# Reading a Nanobody Interface, One Mutation at a Time

Our target is a transposon-transfer assisting family protein from Listeria; the sequence shown may be only one domain of it. The binder is a nanobody of 118 residues. Each chain is numbered sequentially from its first residue, not by an antibody scheme.

Target: MNLFTIEEQHLICIFDTFTRAHLLTDMRICLPYIENNELKSIMLDVIKKIEMIDDGIFDVLPLDFANYYNKEME

Starting design: QVQLVQSGGGLVQAGGSLRLSCAASVRSFSFYDFGWYRQAPGKQRELVADINTDGITNYADSGKGRFTISRDNAKNTVYLQMNRLKPEDTAVYYCHARLVIRPGNTAWGQGTQVTVSS

Folding the sequences together gives this model.
């Protein structure tokens, strides 16, 4: 069972995922810039999913799709 | 960095039509606003049309009624359909992408020449 939808994975690609706390902080900082309700809902759903797991679980999540962050943001 | 690869363009007679394409090599395509800009020799780059993540469009007066911007999120591609072209539309056309959740993250395509002969 995949924790994140395809759309959620595409959103996570935008962020550095090295720690749970860092990821949550960055996402919360970006929320005010999202005016589109559908995109905002996707972000809020991701934040909720990450909030529901602890750091130990987060550190072992298979976030291979996040490896694209540096390619898109350089 | 987002890479934008443009295609289309070329030489066309006045009254003709062209469709410009801009393919974006990103997984997060739906989180970008896109625009088309143009720059004629000796002039500043100017906005032609833009389209936001909801598909809402805006047009500069110079192309309003003749140009149509669209996006295909399934193909990661943005289009500019240009109809009833005039010699004054001659310019290098650039596509532009802006990440909506981090507005300082922008990218430009390589540019494509559009030449409209009378």
């Amino acid at each position: 069972m995949n924790l994140f939808t395809i759309e959620e994975q595409h959103l996570i690609c935008i962020f550095d995922t090295f720690t749970r706390a860092h990821l949550l902080t960055d996402m919360r900082i970006c929320l005010p810039y999202i005016e589109n309700n559908e995109l905002k809902s996707i972000m809020l759903d991701v934040i909720k999913k990450i909030e529901m797991i602890d750091d130990g679980i987060f550190d072992v999540l298979p976030l291979d799709f996040a490896n694209y962050y540096n390619k898109e943001m350089e | 960095q987002v890479q934008l690869v443009q295609s289309g363009g070329g030489l066309v007679q006045a009254g003709g039509s062209l469709r410009l394409s801009c393919a974006a090599s990103v997984r997060s395509f739906s989180f970008y606003d896109f625009g088309w800009y143009r720059q004629a020799p000796g002039k500043q780059r100017e906005l032609v049309a833009d389209i936001n993540t909801d598909g809402i469009t805006n047009y500069a007066d110079s192309g309003k009624g003749r140009f149509t911007i669209s996006r295909d999120n399934a193909k990661n591609t943005v289009y500019l359909q240009m109809n009833r072209l005039k010699p004054e539309d001659t310019a290098v056309y650039y596509c532009h992408a802006r990440l909506v959740i981090r507005p300082g993250n922008t990218a430009w395509g390589q540019g494509t020449q559009v030449t409209v002969s009378s």

All the structures here, and every gain, loss or tie, are computational estimates; nothing has been measured.

The site on the target combines a greasy patch with a polar rim. In the starting model, the binder's Phe31 (CDR1) lies against target residues His10, Leu11, Ile14 and Leu39. The binder's Leu99 and Ile101 (CDR3) cover Ile14, with Ile101 also reaching Phe15 and Ile34. Around this patch, the binder's Thr53 and Asp54 (CDR2) hydrogen-bond to the target's Asn36, and its Arg102 pairs with Asp26. The target's tail, Lys71 to Met73, runs along the binder's first strand and CDR1.

Each mutant below is built from the best design so far. Try to guess each result before reading on.

## 1. Phe31→Ile, Thr53→Leu

Phe31 is the aromatic centre of CDR1, set against His10, Leu11, Ile14 and Leu39 of the target. Thr53, in CDR2, hydrogen-bonds to Asn36 and touches Leu39.

In the Phe31→Ile, Thr53→Leu variant, the interaction with the target is predicted to be weakened, so the starting design remains the best so far. The model gives neither new side chain a reliable position. Losing the aromatic ring and a polar partner for Asn36 probably hurts, but the two effects cannot be separated.

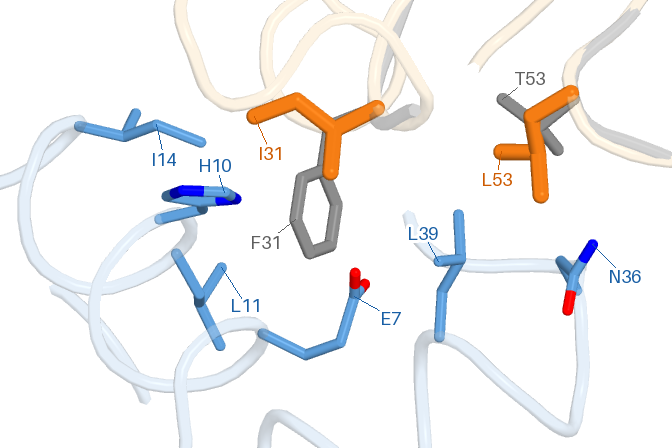
Close-up of Phe31→Ile and Thr53→Leu laid onto the earlier design's pose, with the old side chains gray, the new ones orange and target residues including His10, Leu11, Asn36 and Leu39 blue. The close-ups each come from a single predicted structure, whose polar contacts are dashed; some don't hold up in repeat predictions, and the text doesn't count them.

## 2. Ile101→Met

Ile101 sits in CDR3, against the target's Ile14, Phe15 and Ile34.

Ile101→Met is a predicted gain for binding, and it is carried forward. Met101 keeps Ile14 and Ile34, gives up Phe15 and picks up Cys30. A likely reason is that the longer, still greasy side chain suits this hydrophobic patch.

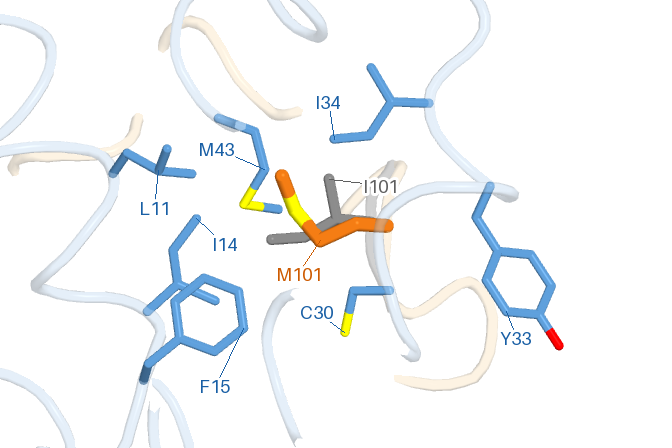
Close-up of Ile101→Met beside target residues Ile14, Phe15, Cys30 and Ile34.

## 3. Arg27→Glu, Thr53→Ile, Arg102→Ser, Asn105→Tyr

Arg27 lies over His10, Cys13 and Tyr68 of the target, and its backbone hydrogen-bonds to His10 and Glu72. Thr53 holds Asn36 and touches Leu39. Arg102 forms a salt bridge with Asp26 and contacts Phe15 and Cys30. Asn105 only grazes Met73.

The predicted grip of this variant on the target loosens greatly, and the best design so far is unchanged. None of the four new residues has a dependable placement. Glu27 would bring negative charge towards the target's Glu72, which may contribute, though no single mutation can be blamed.

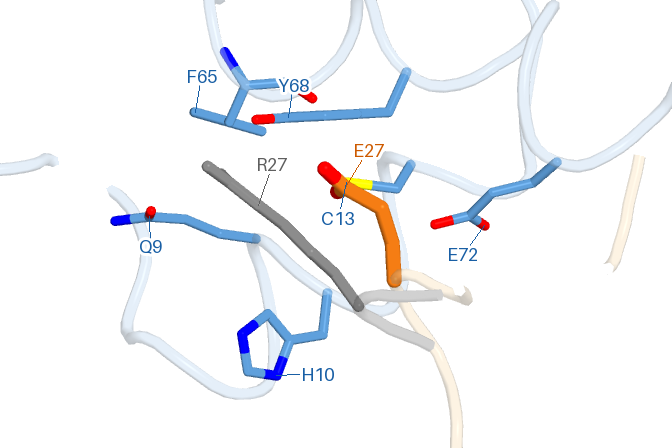
Close-up of Arg27→Glu laid onto the earlier design's pose, with target residues including His10, Cys13, Tyr68 and Glu72.

## 4. Val26→Ile, Tyr32→Leu

Both residues belong to CDR1. Val26 rests against the target's Glu72, while Tyr32 makes only slight contact with Met73.

Note: this pair is expected to weaken the complex with the target, so neither mutation is kept. The model places neither new side chain with confidence. Leu32 lacks the aromatic ring and hydroxyl of tyrosine, a possible cause, but Val26→Ile changes at the same time.

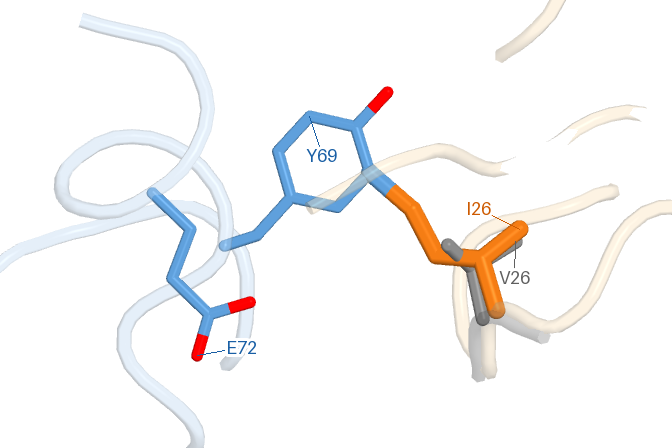
Close-up of Val26→Ile beside target residues Tyr69 and Glu72.

## 5. Ser30→Arg, Phe31→Tyr

Ser30 is a small CDR1 residue at the edge of Leu39. Its neighbour Phe31 still covers His10, Leu11, Ile14 and Leu39.

This pair leaves the hold of the binder on the target, versus the best design so far, much tighter by prediction, and both mutations are carried forward. Arg30 now forms salt bridges with the target's Glu7 and Glu38 and lies against Leu39. Tyr31 keeps Leu11, Ile14 and Leu39. The hydrogen bonds from Arg27's backbone to His10 and from Thr53 to Asn36 disappear. Opposite charges probably account for much of the gain, but the pair was tested together.

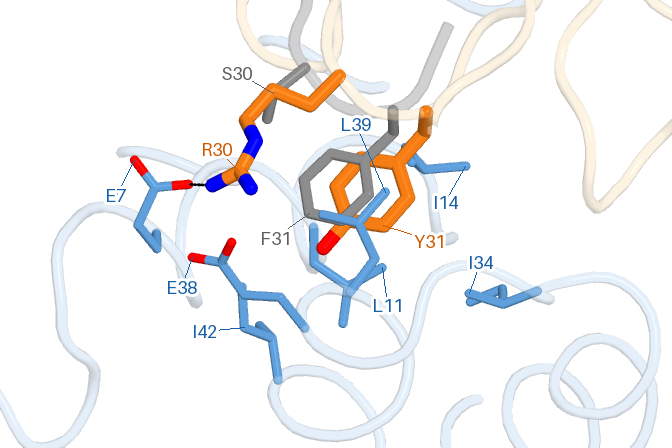
Close-up of Ser30→Arg and Phe31→Tyr beside target residues including Glu7, Leu11, Ile14, Glu38 and Leu39.

## 6. Arg30→Asn, Tyr32→Leu, Asp54→Gln, Leu99→Arg

Arg30 bridges to Glu7 and Glu38. Tyr32 lightly meets Glu72 and Met73, Asp54 hydrogen-bonds to Asn36, and Leu99 covers Ile14 and Met73.

In this variant, the interaction with the target is predicted to be greatly weakened, and the best design so far stands. No new side chain is placed reliably. Asn30 has no charge to offer the two glutamates, one plausible cost among four changes.

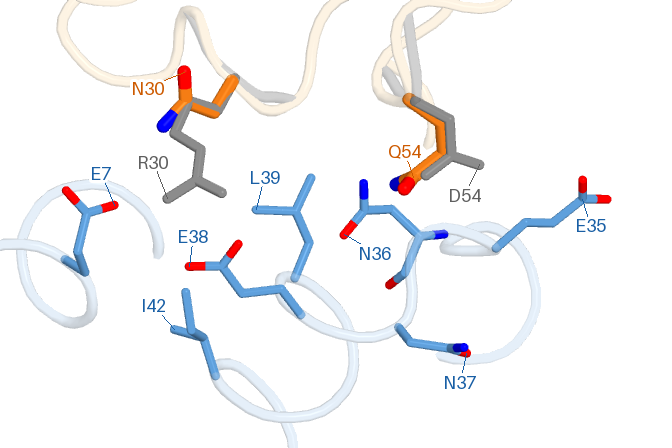
Close-up of Arg30→Asn and Asp54→Gln laid onto the earlier design's pose, with target residues including Glu7, Asn36, Glu38 and Leu39.

## 7. Leu99→Asn

Here one CDR3 mutation stands alone. Leu99 touches the target's Ile14 and Met73.

Leu99→Asn is predicted to be binding-neutral, and the best design so far keeps Leu99. Asn99 retains Ile14 but drops Met73. Elsewhere, Tyr31's side chain gains a hydrogen bond to the backbone of Glu7 and Arg27's backbone regains His10, while Arg30 loses its salt bridge with Glu38. These gains and losses may simply offset one another.

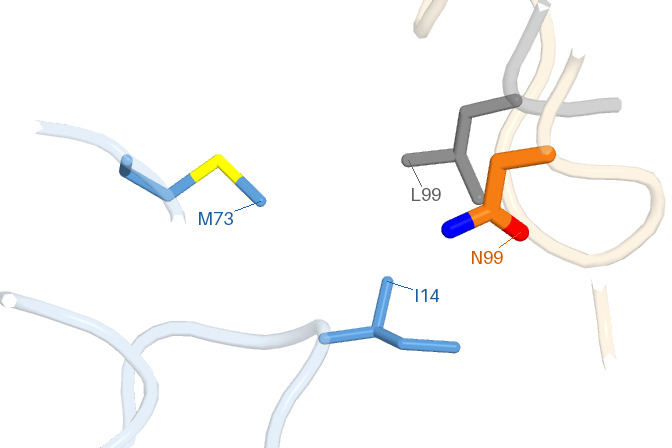
Close-up of Leu99→Asn beside target residues Ile14 and Met73.

## 8. Tyr31→Phe

This mutation removes a single hydroxyl from the CDR1 residue that lies against Leu11, Ile14 and Leu39.

The grip of the Tyr31→Phe variant on the target is predicted to loosen, so Tyr31 stays. Phe31 touches the same three residues, and Arg27's backbone even gains a hydrogen bond to His10. The contacts therefore do not explain the loss; by inference, the polar hydroxyl is worth something here.

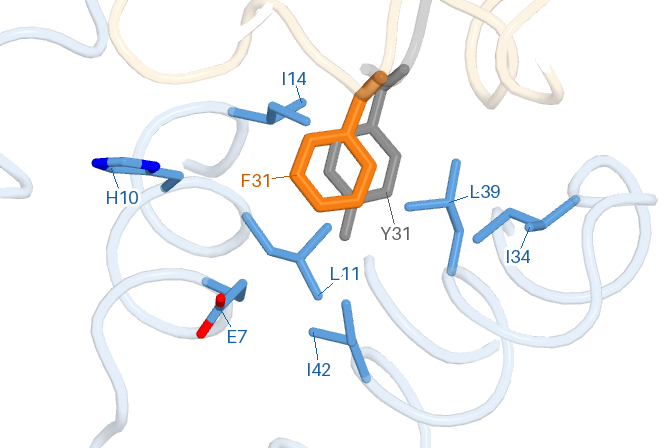
Close-up of Tyr31→Phe beside target residues including Glu7, Leu11, Ile14 and Leu39.

## 9. Tyr31→Phe, Asp54→Asn, Arg98→Ile, Met101→Ile

Tyr31 and Asp54 contact the target as before, and Met101 meets Ile14, Cys30 and Ile34. Arg98 has no steady contact with it.

Note: this combination is expected to weaken the complex with the target severely, and nothing is carried forward. Asn54 keeps its hydrogen bond to Asn36, and Ile101 even adds Phe15. However, Phe31 loses Ile14, and contacts from Gln1 and Val26 to the target's tail vanish. Loss of the Tyr31 hydroxyl probably contributes, but these contacts do not account for the size of the drop.

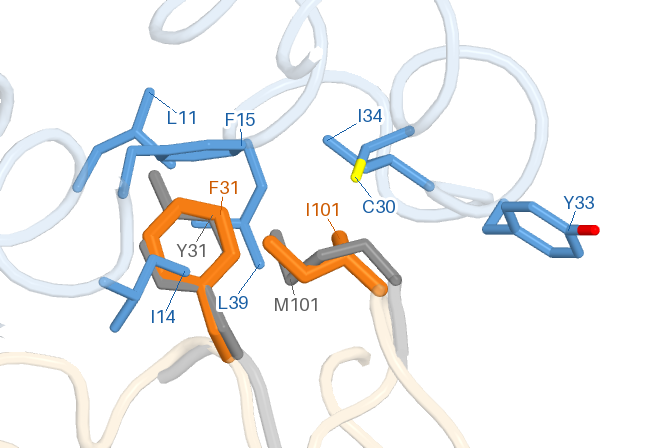
Close-up of Tyr31→Phe and Met101→Ile beside target residues including Leu11, Ile14, Phe15, Cys30 and Leu39.

## 10. Val100→Phe

Val100 is a compact CDR3 residue that just brushes the target's Tyr33.

Val100→Phe leaves the hold of the binder on the target, versus the best design so far, much looser by prediction, and Val100 is retained. The model finds no trustworthy position for the new ring. Its bulk is the likely problem.

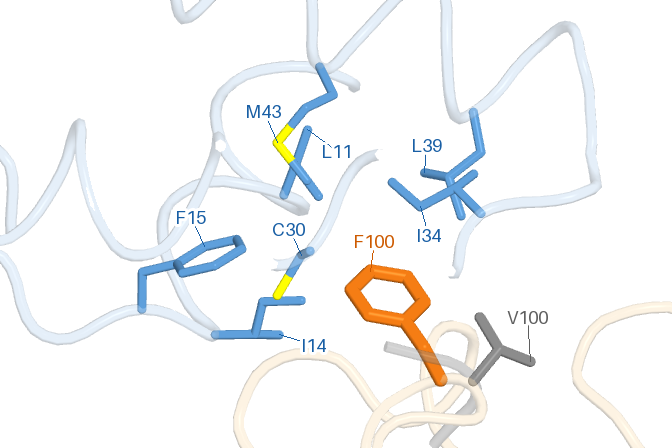
Close-up of Val100→Phe beside target residues including Ile14, Phe15, Cys30 and Ile34.

## 11. Ser28→Arg

Ser28, in CDR1, sits against Ile14 and hydrogen-bonds to Glu72 of the target. The mutation puts a long, positive side chain near that negative residue.

In the Ser28→Arg variant, the interaction with the target is predicted to be greatly weakened, and Ser28 stays. The arginine has no settled position. Opposite charge is evidently not enough in the model; the side chain is probably too large for this spot.

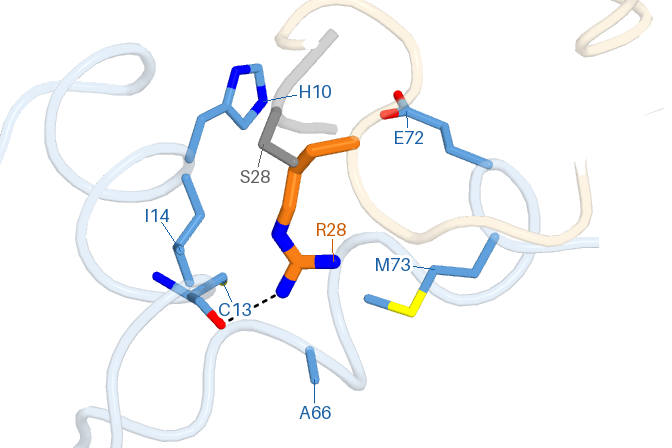
Close-up of Ser28→Arg beside target residues including His10, Ile14, Glu72 and Met73.

## 12. Tyr31→Leu

Tyr31 again faces Leu11, Ile14 and Leu39, and now a greasy but non-aromatic residue replaces it.

Tyr31→Leu is predicted to be a heavy loss for binding, and the best design so far holds. Leu31 cannot be placed with confidence. Since this mutation is alone, the loss belongs to it: hydrophobicity without the aromatic ring and hydroxyl appears insufficient.

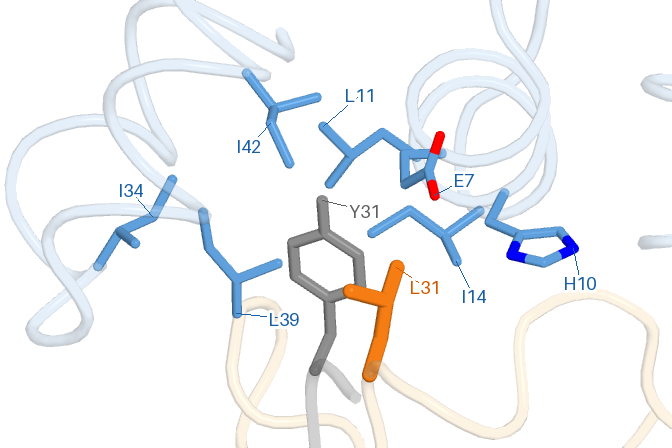
Close-up of Tyr31→Leu beside target residues including His10, Leu11, Ile14 and Leu39.

## 13. Arg27→Pro, Arg30→Asp, Leu99→Ile, Val100→Trp

Arg27 contacts His10 and Tyr68, and its backbone hydrogen-bonds to Glu72. Arg30 bridges to Glu7 and Glu38, Leu99 covers Ile14 and Met73, and Val100 brushes Tyr33.

The predicted grip of this variant on the target loosens greatly, and no mutation is kept. All four new residues lack a dependable position. Asp30 would set negative charge near two glutamates, a likely source of repulsion, although the others may matter as much.

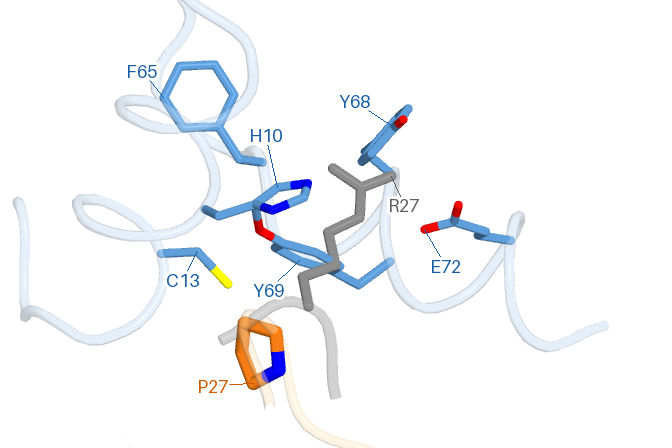
Close-up of Arg27→Pro beside target residues including His10, Cys13, Tyr68 and Glu72.

## 14. Arg27→Asn, Leu99→Asn, Met101→Ile, Arg102→Val

Arg27, Leu99 and Met101 keep the contacts already described, and Arg102 forms its salt bridge with Asp26. The mutant removes two positive charges and returns position 101 to its original isoleucine.

Note: this combination is expected to strengthen the complex with the target, and all four mutations are carried forward. Asn27 keeps a backbone hydrogen bond to His10, while Asn99 has only marginal contact. Ile101 reaches Leu11, Ile14, Phe15 and Ile34, and Val102 meets Phe15, Cys30 and Met73. Tyr31's side chain hydrogen-bonds to the backbone of Glu7, and Tyr32 to Glu72. Greasy Val102 on a greasy surface is a plausible benefit, but the credit cannot be divided.

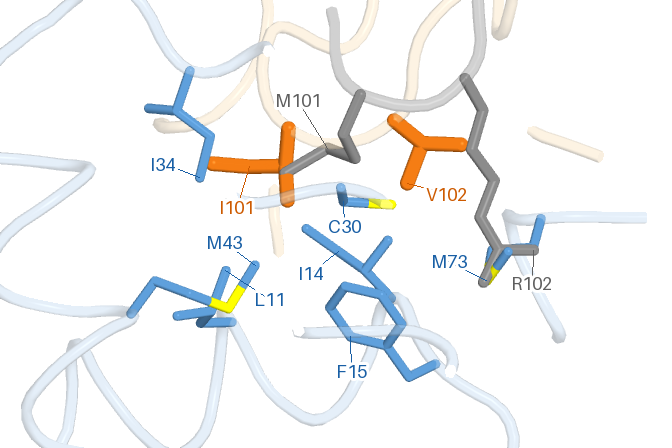
Close-up of Met101→Ile and Arg102→Val beside target residues including Ile14, Phe15, Cys30, Ile34 and Met73.

## 15. Arg30→Lys, Tyr31→Trp, Tyr32→Arg, Asn105→Asp

Arg30 bridges to Glu7 and Glu38, and Tyr31 spans His10, Leu11, Ile14 and Leu39. Tyr32 hydrogen-bonds to Glu72, and Asn105's side chain to that residue's backbone.

This set leaves the hold of the binder on the target, versus the best design so far, far looser by prediction, and it is dropped. No new side chain is placed reliably. Asp105 would add negative charge close to Glu72, a possible cost, but the mutations are not separated.

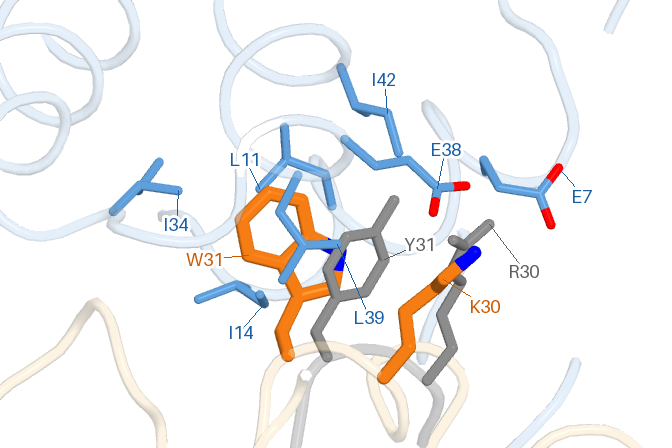
Close-up of Arg30→Lys and Tyr31→Trp beside target residues including Glu7, Leu11, Ile14, Glu38 and Leu39.

## 16. Asp54→Ala, Val102→Leu

Asp54 hydrogen-bonds to Asn36 but also lies near Glu38, which carries the same charge. Val102 touches Phe15, Cys30 and Met73.

In this variant, the interaction with the target is predicted to be greatly weakened, and the best design so far stays in place. Ala54 hardly meets Asn36, although Thr53 now hydrogen-bonds there. Leu102 contacts Ile14 instead of its former partners, and Pro103 loses Tyr33. The larger Leu102 may fit less well, but Asp54→Ala could share the blame.

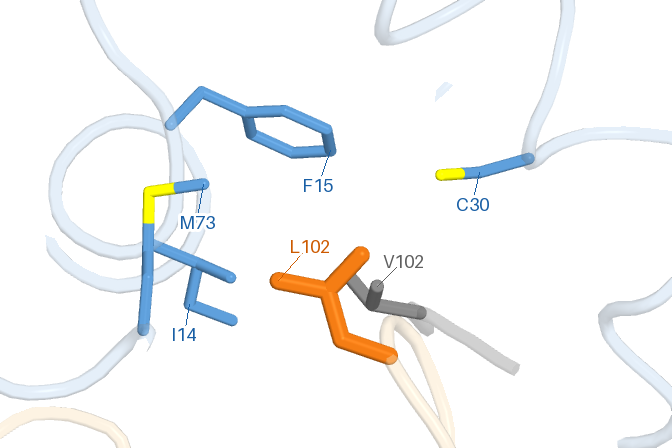
Close-up of Val102→Leu beside target residues Ile14, Phe15, Cys30 and Met73.

## The final design and its lessons

The overall best is the mutant from section 14, predicted to bind far better than the starting design. It differs from the start by Arg27→Asn, Ser30→Arg, Phe31→Tyr, Leu99→Asn and Arg102→Val.

Final design: QVQLVQSGGGLVQAGGSLRLSCAASVNSFRYYDFGWYRQAPGKQRELVADINTDGITNYADSGKGRFTISRDNAKNTVYLQMNRLKPEDTAVYYCHARNVIVPGNTAWGQGTQVTVSS

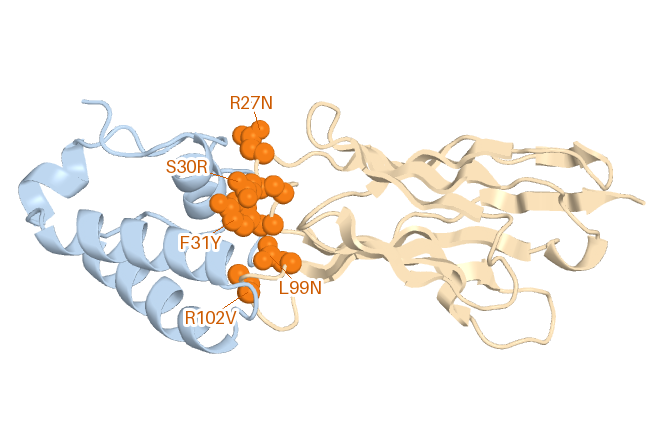
The whole final complex, with the target pale blue, the binder pale orange and the side chains that differ from the start shown as orange spheres.

What does this target want from a binder? The predictions favor a tyrosine at position 31, over Leu11, Ile14 and Leu39. Phenylalanine and leucine each do worse there alone; tryptophan fails only in company. Beside it, arginine at 30 suits the acidic pair Glu7 and Glu38. Asparagine, aspartate and lysine all appear in losing mutants there, but never alone.

Position 28 favors a small serine over arginine, and position 100 a compact valine over phenylalanine. Position 101 calls for a greasy side chain: methionine wins alone, yet isoleucine returns in the winning combination, so the preference seems to depend on its neighbours. Valine at 102 looks suitable against Phe15, Cys30 and Met73, with its own share unproven. Position 99 is tolerant, since asparagine roughly matches leucine.

At the rim, it seems prudent to keep Asp54 facing Asn36, and Tyr32 and Asn105 near Glu72, though none was tested alone. Above all, the predictions advise against bulk at 28 or 100 and against losing the aromatic ring at 31. More tentatively, they caution against added negative charge near Glu7, Glu38 and Glu72.